Student: The target is ribonuclease P protein component 4 from a Nitrososphaeria archaeon: MKNRLLKSIARDRVERLFEFAKAYVKSDPEAAREAVSIARRIAQRARLRIPKPYKLMFCRKCGNLFLEPCSFSVRIRDRRSTHVVVRCLKCGWMRRYPAFKEKHIRSAVQKP

The starting minibinder is: GREELFRVARAWIPFLLELARYAGSPRAHQELILDGPDGEEIARIRITPNSTVIEASDEIAARLRRFVEEWRAAQ

Predicted complex (target, then binder):
Amino acid sequence: MKNRLLKSIARDRVERLFEFAKAYVKSDPEAAREAVSIARRIAQRARLRIPKPYKLMFCRKCGNLFLEPCSFSVRIRDRRSTHVVVRCLKCGWMRRYPAFKEKHIRSAVQKP
Amino acid sequence: GREELFRVARAWIPFLLELARYAGSPRAHQELILDGPDGEEIARIRITPNSTVIEASDEIAARLRRFVEEWRAAQ
């Protein structure tokens, strides 16, 4: 019970910081980037998974915020199997997702 | 196969449209690129806060446009 309360408080703080970043990325991109950085540190200390809508909004290698201009690209490839490559345009890091299970991206979009 | 590419694109387009709503600049864009089995680029979708531009053959562009319209209708 107590650990669930502490994680609930941390989850609320993380959510508020991501919503701040979304609201302010246009007018104050540095503050938005800092808010995401803070949210990631809170989640790490609390051993909390960042919710999927927010987890897909930044580069997990360098912290680049995918809400900013020219920040990332998505490529769907159909070589040996269909897969998705997300490339951070700031640091060049790539992450591949298997495409045959789409629930990760659907849950990021369809969550209220 | 090609139908699997479109199925995956249909899943990812809503995510990119949602992210474009929060972009911090009018020049911001999200890009989705579809490669065919031989590595050839068969489509490119550029999503900005105010527009969606699809560079593909007419048939492919029409299919991808329908996915965008599906999302808009569900909003």
């Amino acid at each position: 019970m107590k650990n669930r309360l502490l994680k609930s408080i941390a989850r609320d703080r993380v959510e508020r910081l991501f919503e701040f970043a979304k609201a302010y990325v246009k007018s104050d991109p540095e503050a938005a980037r800092e808010a995401v950085s803070i949210a990631r540190r809170i989640a790490q200390r609390a051993r909390l998974r960042i919710p999927k809508p927010y987890k897909l909004m930044f580069c997990r290698k360098c912290g680049n915020l995918f809400l900013e201009p020219c920040s990332f690209s998505v490529r769907i490839r159909d070589r040996r199997s269909t897969h998705v490559v997300v490339r951070c345009l700031k640091c060049g890091w790539m992450r591949r997702y298997p495409a045959f299970k789409e629930k990760h991206i659907r849950s990021a979009v369809q969550k209220p | 196969g090609r139908e699997e590419l479109f199925r995956v694109a249909r899943a990812w387009i809503p995510f990119l449209l949602e992210l474009a709503r929060y972009a911090g600049s009018p020049r911001a864009h999200q890009e989705l690129i579809l490669d065919g089995p031989d590595g050839e680029e068969i489509a490119r979708i550029r999503i900005t806060p105010n527009s969606t531009v699809i560079e593909a053959s007419d048939e492919i562009a029409a299919r991808l446009r329908r996915f965008v319209e599906e999302w808009r209708a569900a909003q």

Tutor: Every structure and binding outcome here is computed, not measured.

Student: With L to I at position 32 and I to H at 33, is predicted binding better, worse or the same as for the start, our first reference?

Tutor: About the same. Both sit on the binder's first strand. I32 still rests against target V74 and I76, while H33 keeps the backbone hydrogen bonds to them and touches target R75.

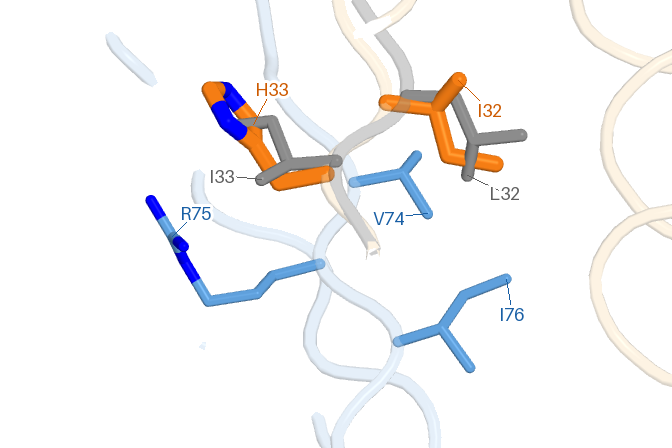
L to I at 32 and I to H at 33 near target V74, R75 and I76, with old side chains gray, new ones orange and target residues blue. The close-ups each come from a single predicted structure, whose polar contacts are dashed; the text follows the consensus of the predictions, so the two can differ.

Student: Would Q to N at position 30, E to R at 31, I to P at 33 and P to S at 37 strengthen the grip?

Tutor: No, the predicted grip stays roughly unchanged. The strand loses hydrogen bonds to the backbone of target F66 and V74; proline has no amide hydrogen to donate. New bonds, including binder E41's salt bridge to target R75, may compensate.

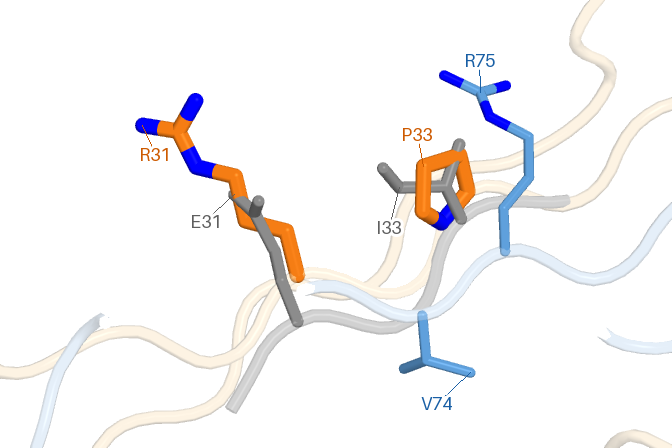
I to P at 33 and E to R at 31 near target V74 and R75.

Student: Do G to V at position 1, R to H at 2, F to Q at 15 and L to F at 34 improve complementarity?

Tutor: No, predicted binding worsens. F15, on the binder's first helix, lies against target L56, I105, A108 and V109. Polar Q15 retains only L56, a plausible cost, though V1 also loses a hydrogen bond to target D78.

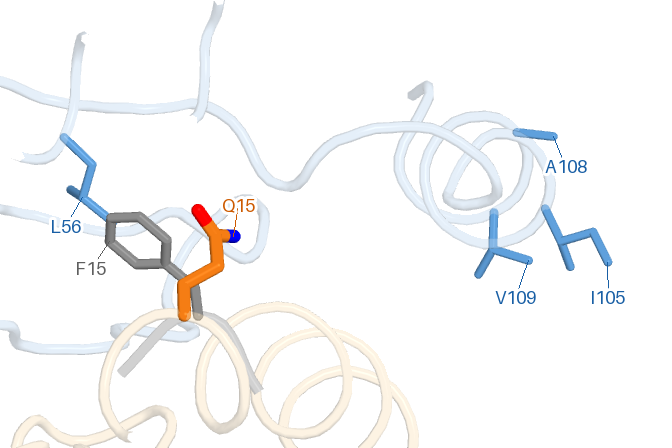
F to Q at 15 near target L56, I105, A108 and V109.

Student: How do R to M at position 2, P to F at 14, A to I at 23 and E to D at 31 alter the interaction?

Tutor: The modelled interaction is diminished. I23 reaches target L67, but position 14 leaves target V109 and binder R7 loses its salt bridge to target E102. No single mutation can be blamed.

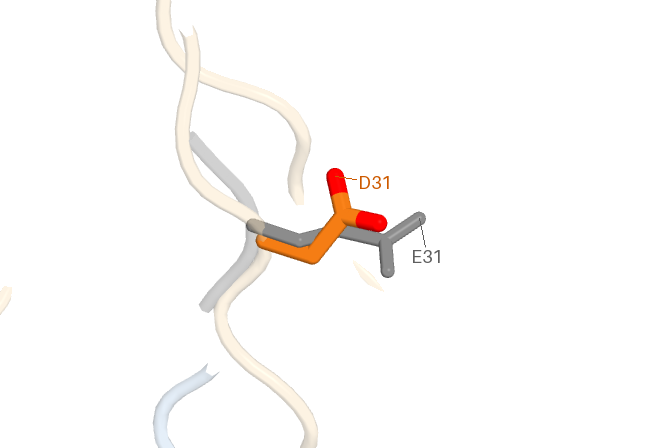
E to D at 31, with no target residue close enough to draw.

Student: What happens to affinity with E to M at position 4, V to I at 8, W to E at 12 and E to D at 31?

Tutor: Predicted affinity falls sharply. The helix's W12 covers target V74, V84, V86 and I105. E12 abandons this hydrophobic patch for a salt bridge with target R106, probably a poor trade. The other mutated positions keep their contacts.

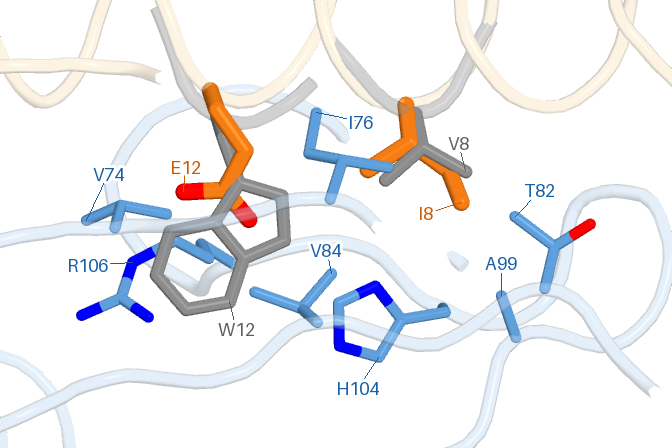
W to E at 12 and V to I at 8 near target V74, I76, V84 and R106.

Student: Is the variant with W to F at position 12 and F to G at 15 better, worse or the same?

Tutor: Worse, by prediction. The smaller F12 reaches target V74 and V84 but not V86 or I105, and G15 makes no lasting contact. Hydrophobic bulk seems to matter here.

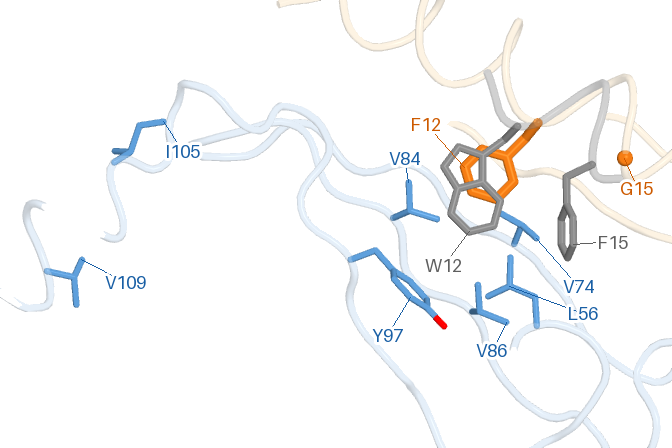
W to F at 12 and F to G at 15 near target L56, V74, V84 and I105.

Student: Would R to D at position 10 and P to F at 14 tighten the hold?

Tutor: No, predicted binding stays about level. On the helix, D10 gains a salt bridge with target R106, while F14 trades target V109 for R106 and Q110. New contacts need not bring a net gain.

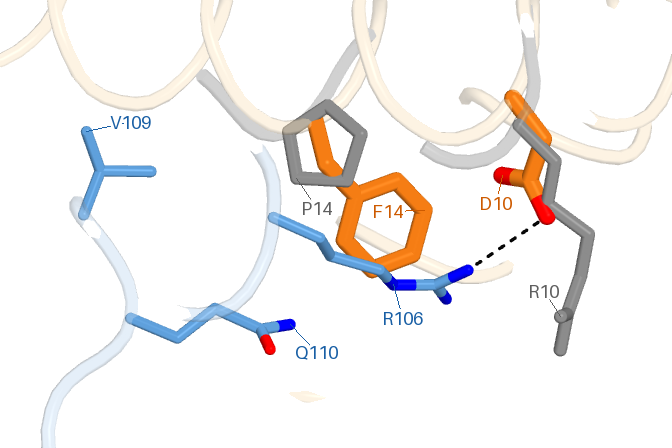
P to F at 14 and R to D at 10 near target R106, V109 and Q110.

Student: Do F to I at position 15, L to E at 19, Y to N at 22 and E to T at 31 improve the fit?

Tutor: No, computed binding worsens. I15 leaves the hydrophobic patch for target R106, E19 gives up target L67 and F72, and N22 also leaves L67. The helix probably loses too much nonpolar packing.

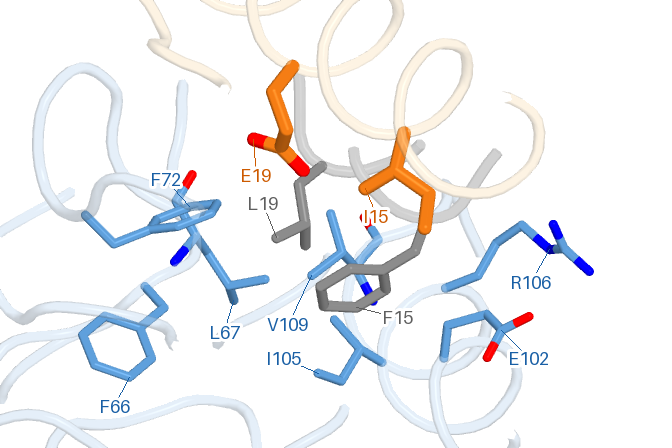
F to I at 15 and L to E at 19 near target L67, F72, I105 and R106.

Student: State the effect of R to A at position 7, F to V at 15, Y to V at 22 and D to R at 35.

Tutor: The predicted interaction is greatly diminished. The strand's D35 pairs with target R75 and R77, whereas R35 puts positive charge beside them, likely causing repulsion. A7 also loses the bridge to target E102, and V15 keeps only target L56.

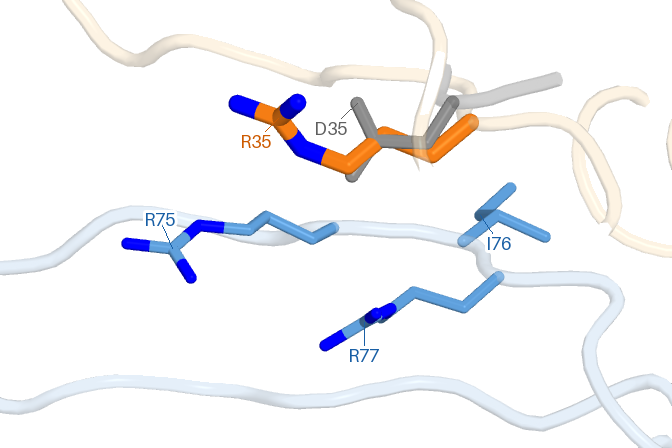
D to R at 35 near target R75, I76 and R77.

Student: What happens to affinity with R to D at position 10 and S to D at 25?

Tutor: Predicted affinity holds steady. D10 again pairs with target R106 without evident benefit, and D25, in a loop, loosens the contact with target P69.

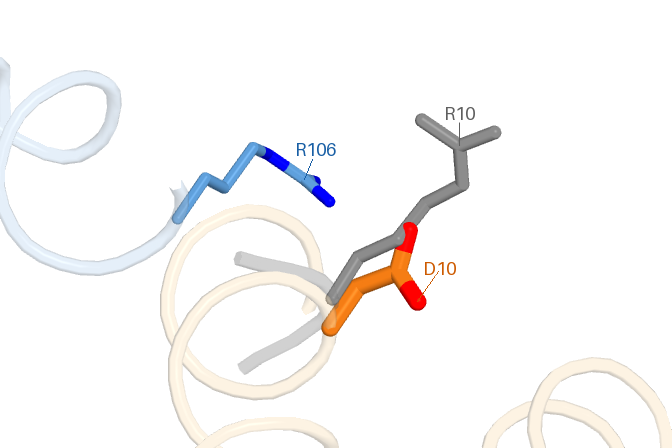
R to D at 10 beside target R106.

Student: Are G to H at position 1 and E to S at 4 better, worse or the same?

Tutor: About the same in the model. At the binder's N-terminus, H1 loses the hydrogen bond to target D78, while S4 adds one to target T82.

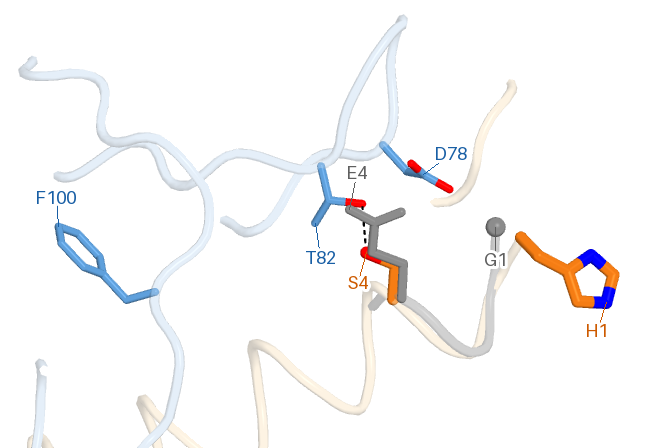
E to S at 4 and G to H at 1 near target D78 and T82.

Student: Would R to W at position 7, L to F at 16, I to A at 33 and L to Q at 34 strengthen the grip?

Tutor: No, the predicted grip is far weaker. In the reference these positions meet target E102, F72, R75 and I76, respectively. The variant cannot be placed reliably, so contacts cannot explain the result.

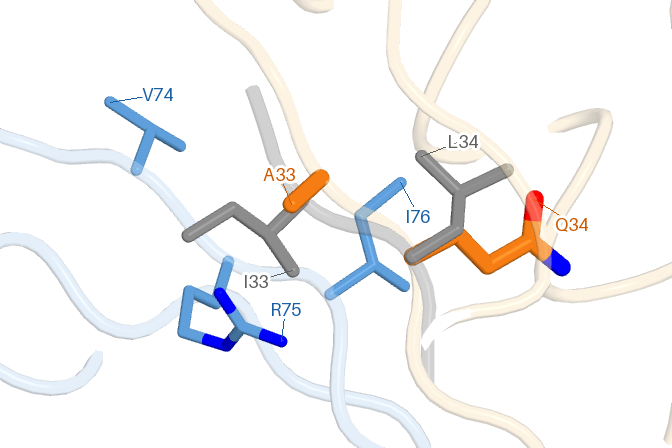
I to A at 33 and L to Q at 34 near target V74, R75 and I76.

Student: Do A to N at position 23 and I to Y at 33 improve complementarity?

Tutor: Yes, predicted binding improves, making this the reference. N23, previously a marginal position on the helix, meets target P69. Y33 keeps the backbone pairing and lies against target R75, where an aromatic ring may suit arginine's flat, charged group. Neither mutation is isolated.

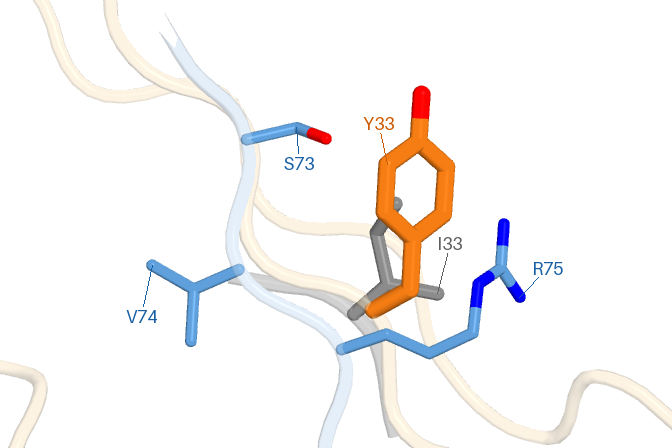
I to Y at 33 near target S73, V74 and R75.

Student: How do E to Y at position 4, A to R at 9, L to Y at 16 and Y to W at 33 alter the interaction?

Tutor: It is predicted to be greatly diminished. All four residues grow, including L16, which sits against target F72 and V74. Crowding is possible, but the modelled placement is too uncertain to tell.

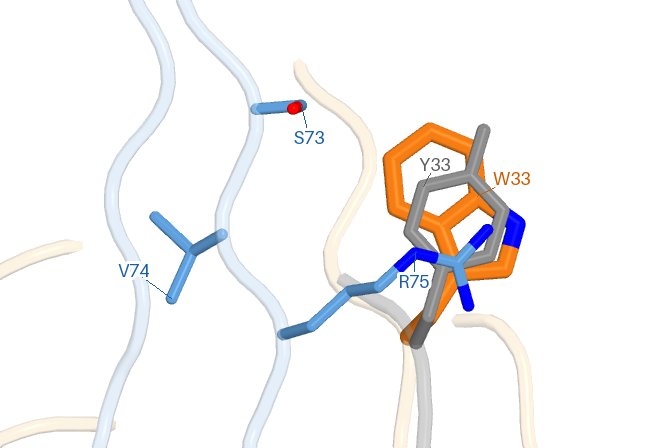
Y to W at 33 near target S73, V74 and R75.

Student: What happens to affinity with N to H at position 23 and E to S at 31?

Tutor: Expected affinity holds steady. H23 keeps target P69 and adds E68. S31 retains the bond to target V74, which uses the backbone rather than the side chain.

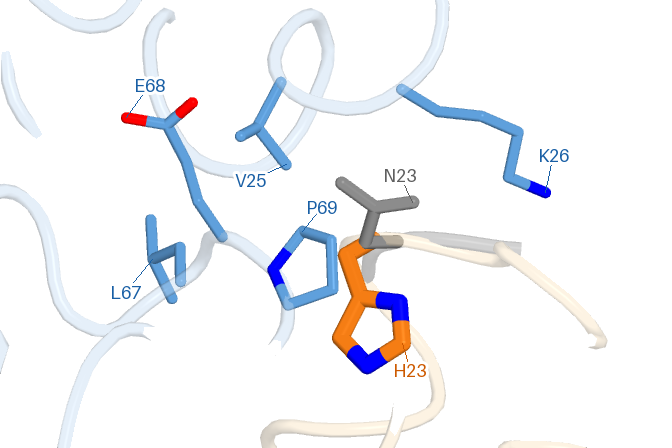
N to H at 23 near target L67, E68 and P69.

Student: Is P to A at position 14, with Y to R at 22, H to E at 29 and Y to V at 33, better, worse or the same?

Tutor: Worse, as modelled. R22 leaves target L67 for V109, Q110 and K111. In the loop, E29 loses the backbone bond to target C70, and binder W12 slips off target V86 and Y97. These losses may outweigh the new contacts.

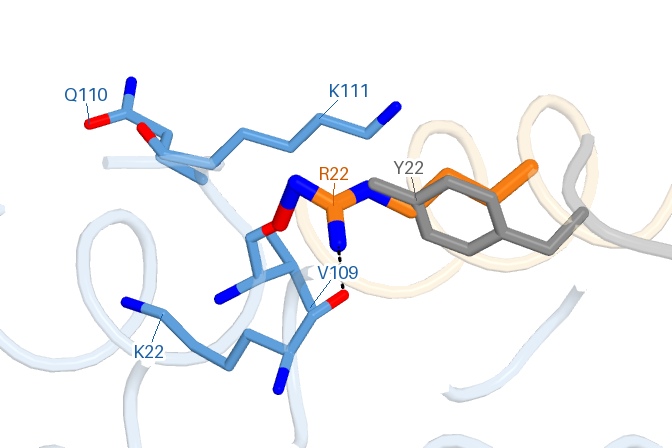
Y to R at 22 near target K22, V109, Q110 and K111, with the old binder laid onto the new pose.

Student: Would G to L at position 1 and F to W at 15 strengthen binding?

Tutor: No, predicted binding stays roughly where it is. L1 drops the bond to target D78. W15 keeps target L56, I105 and V109 and trades A108 for F72, suggesting that another large aromatic fits here.

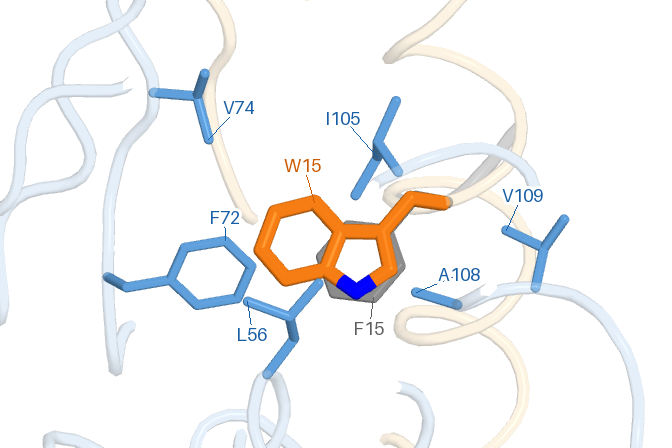
F to W at 15 near target L56, F72, I105 and V109.

Student: Do E to K at position 18, L to F at 19, H to V at 29 and L to Y at 32 improve the fit?

Tutor: No, predicted binding worsens greatly. F19 adds target L56, M57 and L67, but V29 loses the bond to target C70, Y32 loses target I76, and binder W12 leaves target V74. The larger rings may disturb neighboring packing.

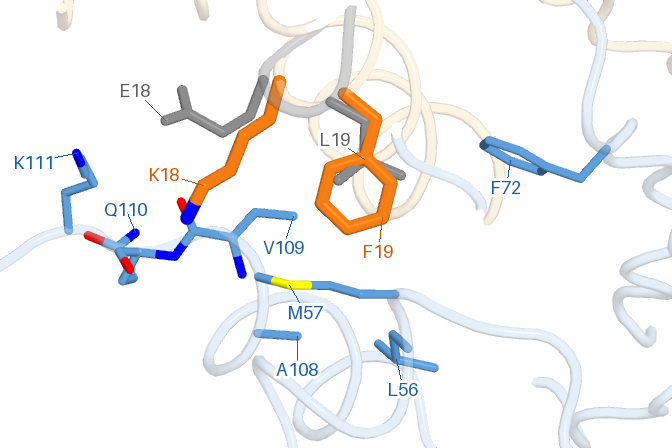
L to F at 19 and E to K at 18 near target L56, M57, F72 and V109.

Student: State the effect of L to R at position 5, P to R at 14, E to M at 18 and S to D at 25.

Tutor: The predicted interaction is enhanced, and this becomes the reference. R5 gives up packing against target I76 and R77 but forms a salt bridge with D78. Nonpolar M18 settles against target V109, which E18 only grazes. R14 and D25 hardly engage. R5 and M18 are plausible contributors, though neither is isolated.

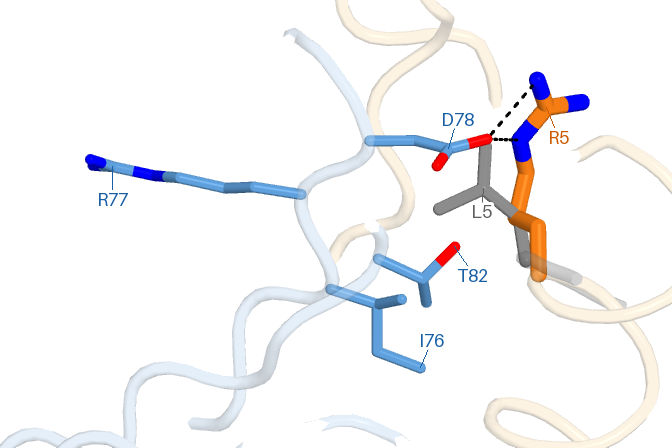
L to R at 5 near target I76, R77, D78 and T82.

Student: Which design is best overall?

Tutor: That last variant, carrying R5, R14, M18, N23, D25 and Y33. It is predicted to bind far better than the start, with a confidently modelled interface: GREERFRVARAWIRFLLMLARYNGDPRAHQELYLDGPDGEEIARIRITPNSTVIEASDEIAARLRRFVEEWRAAQ

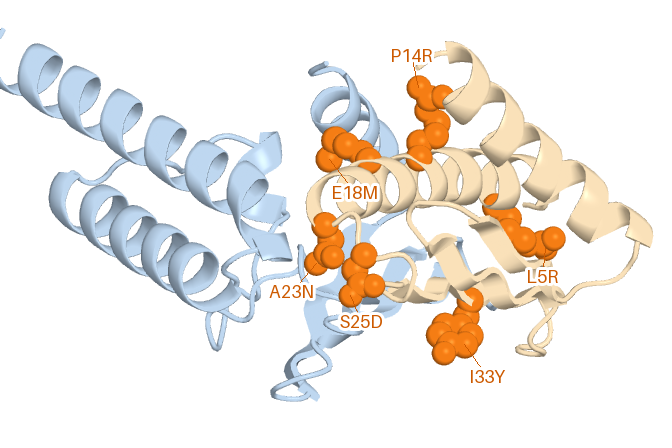
The final complex, target pale blue and binder pale orange, with side chains that differ from the start as orange spheres.

Student: What does this target want from a binder?

Tutor: The predictions favor large aromatics on the helix: W12 over target V74, V84, V86, Y97 and I105, and F or W at 15 against target L56, I105 and V109. Binder V8, L16, M18, L19 and Y22 extend that hydrophobic face.

They also favor backbone pairing from binder positions 29 to 35 with target C70, V74 and I76, with aliphatic side chains at 32 and 34. The best design sets Y33 against target R75 and N23 by the target's L67 backbone. Its charges are complementary: binder R5 with target D78, R7 with E102, and D35 with R75.

Since the mutations come in groups, the cautions are inferences: avoid small or polar residues at 12 and 15, positive charge at 35, and enlarging several packed side chains at once.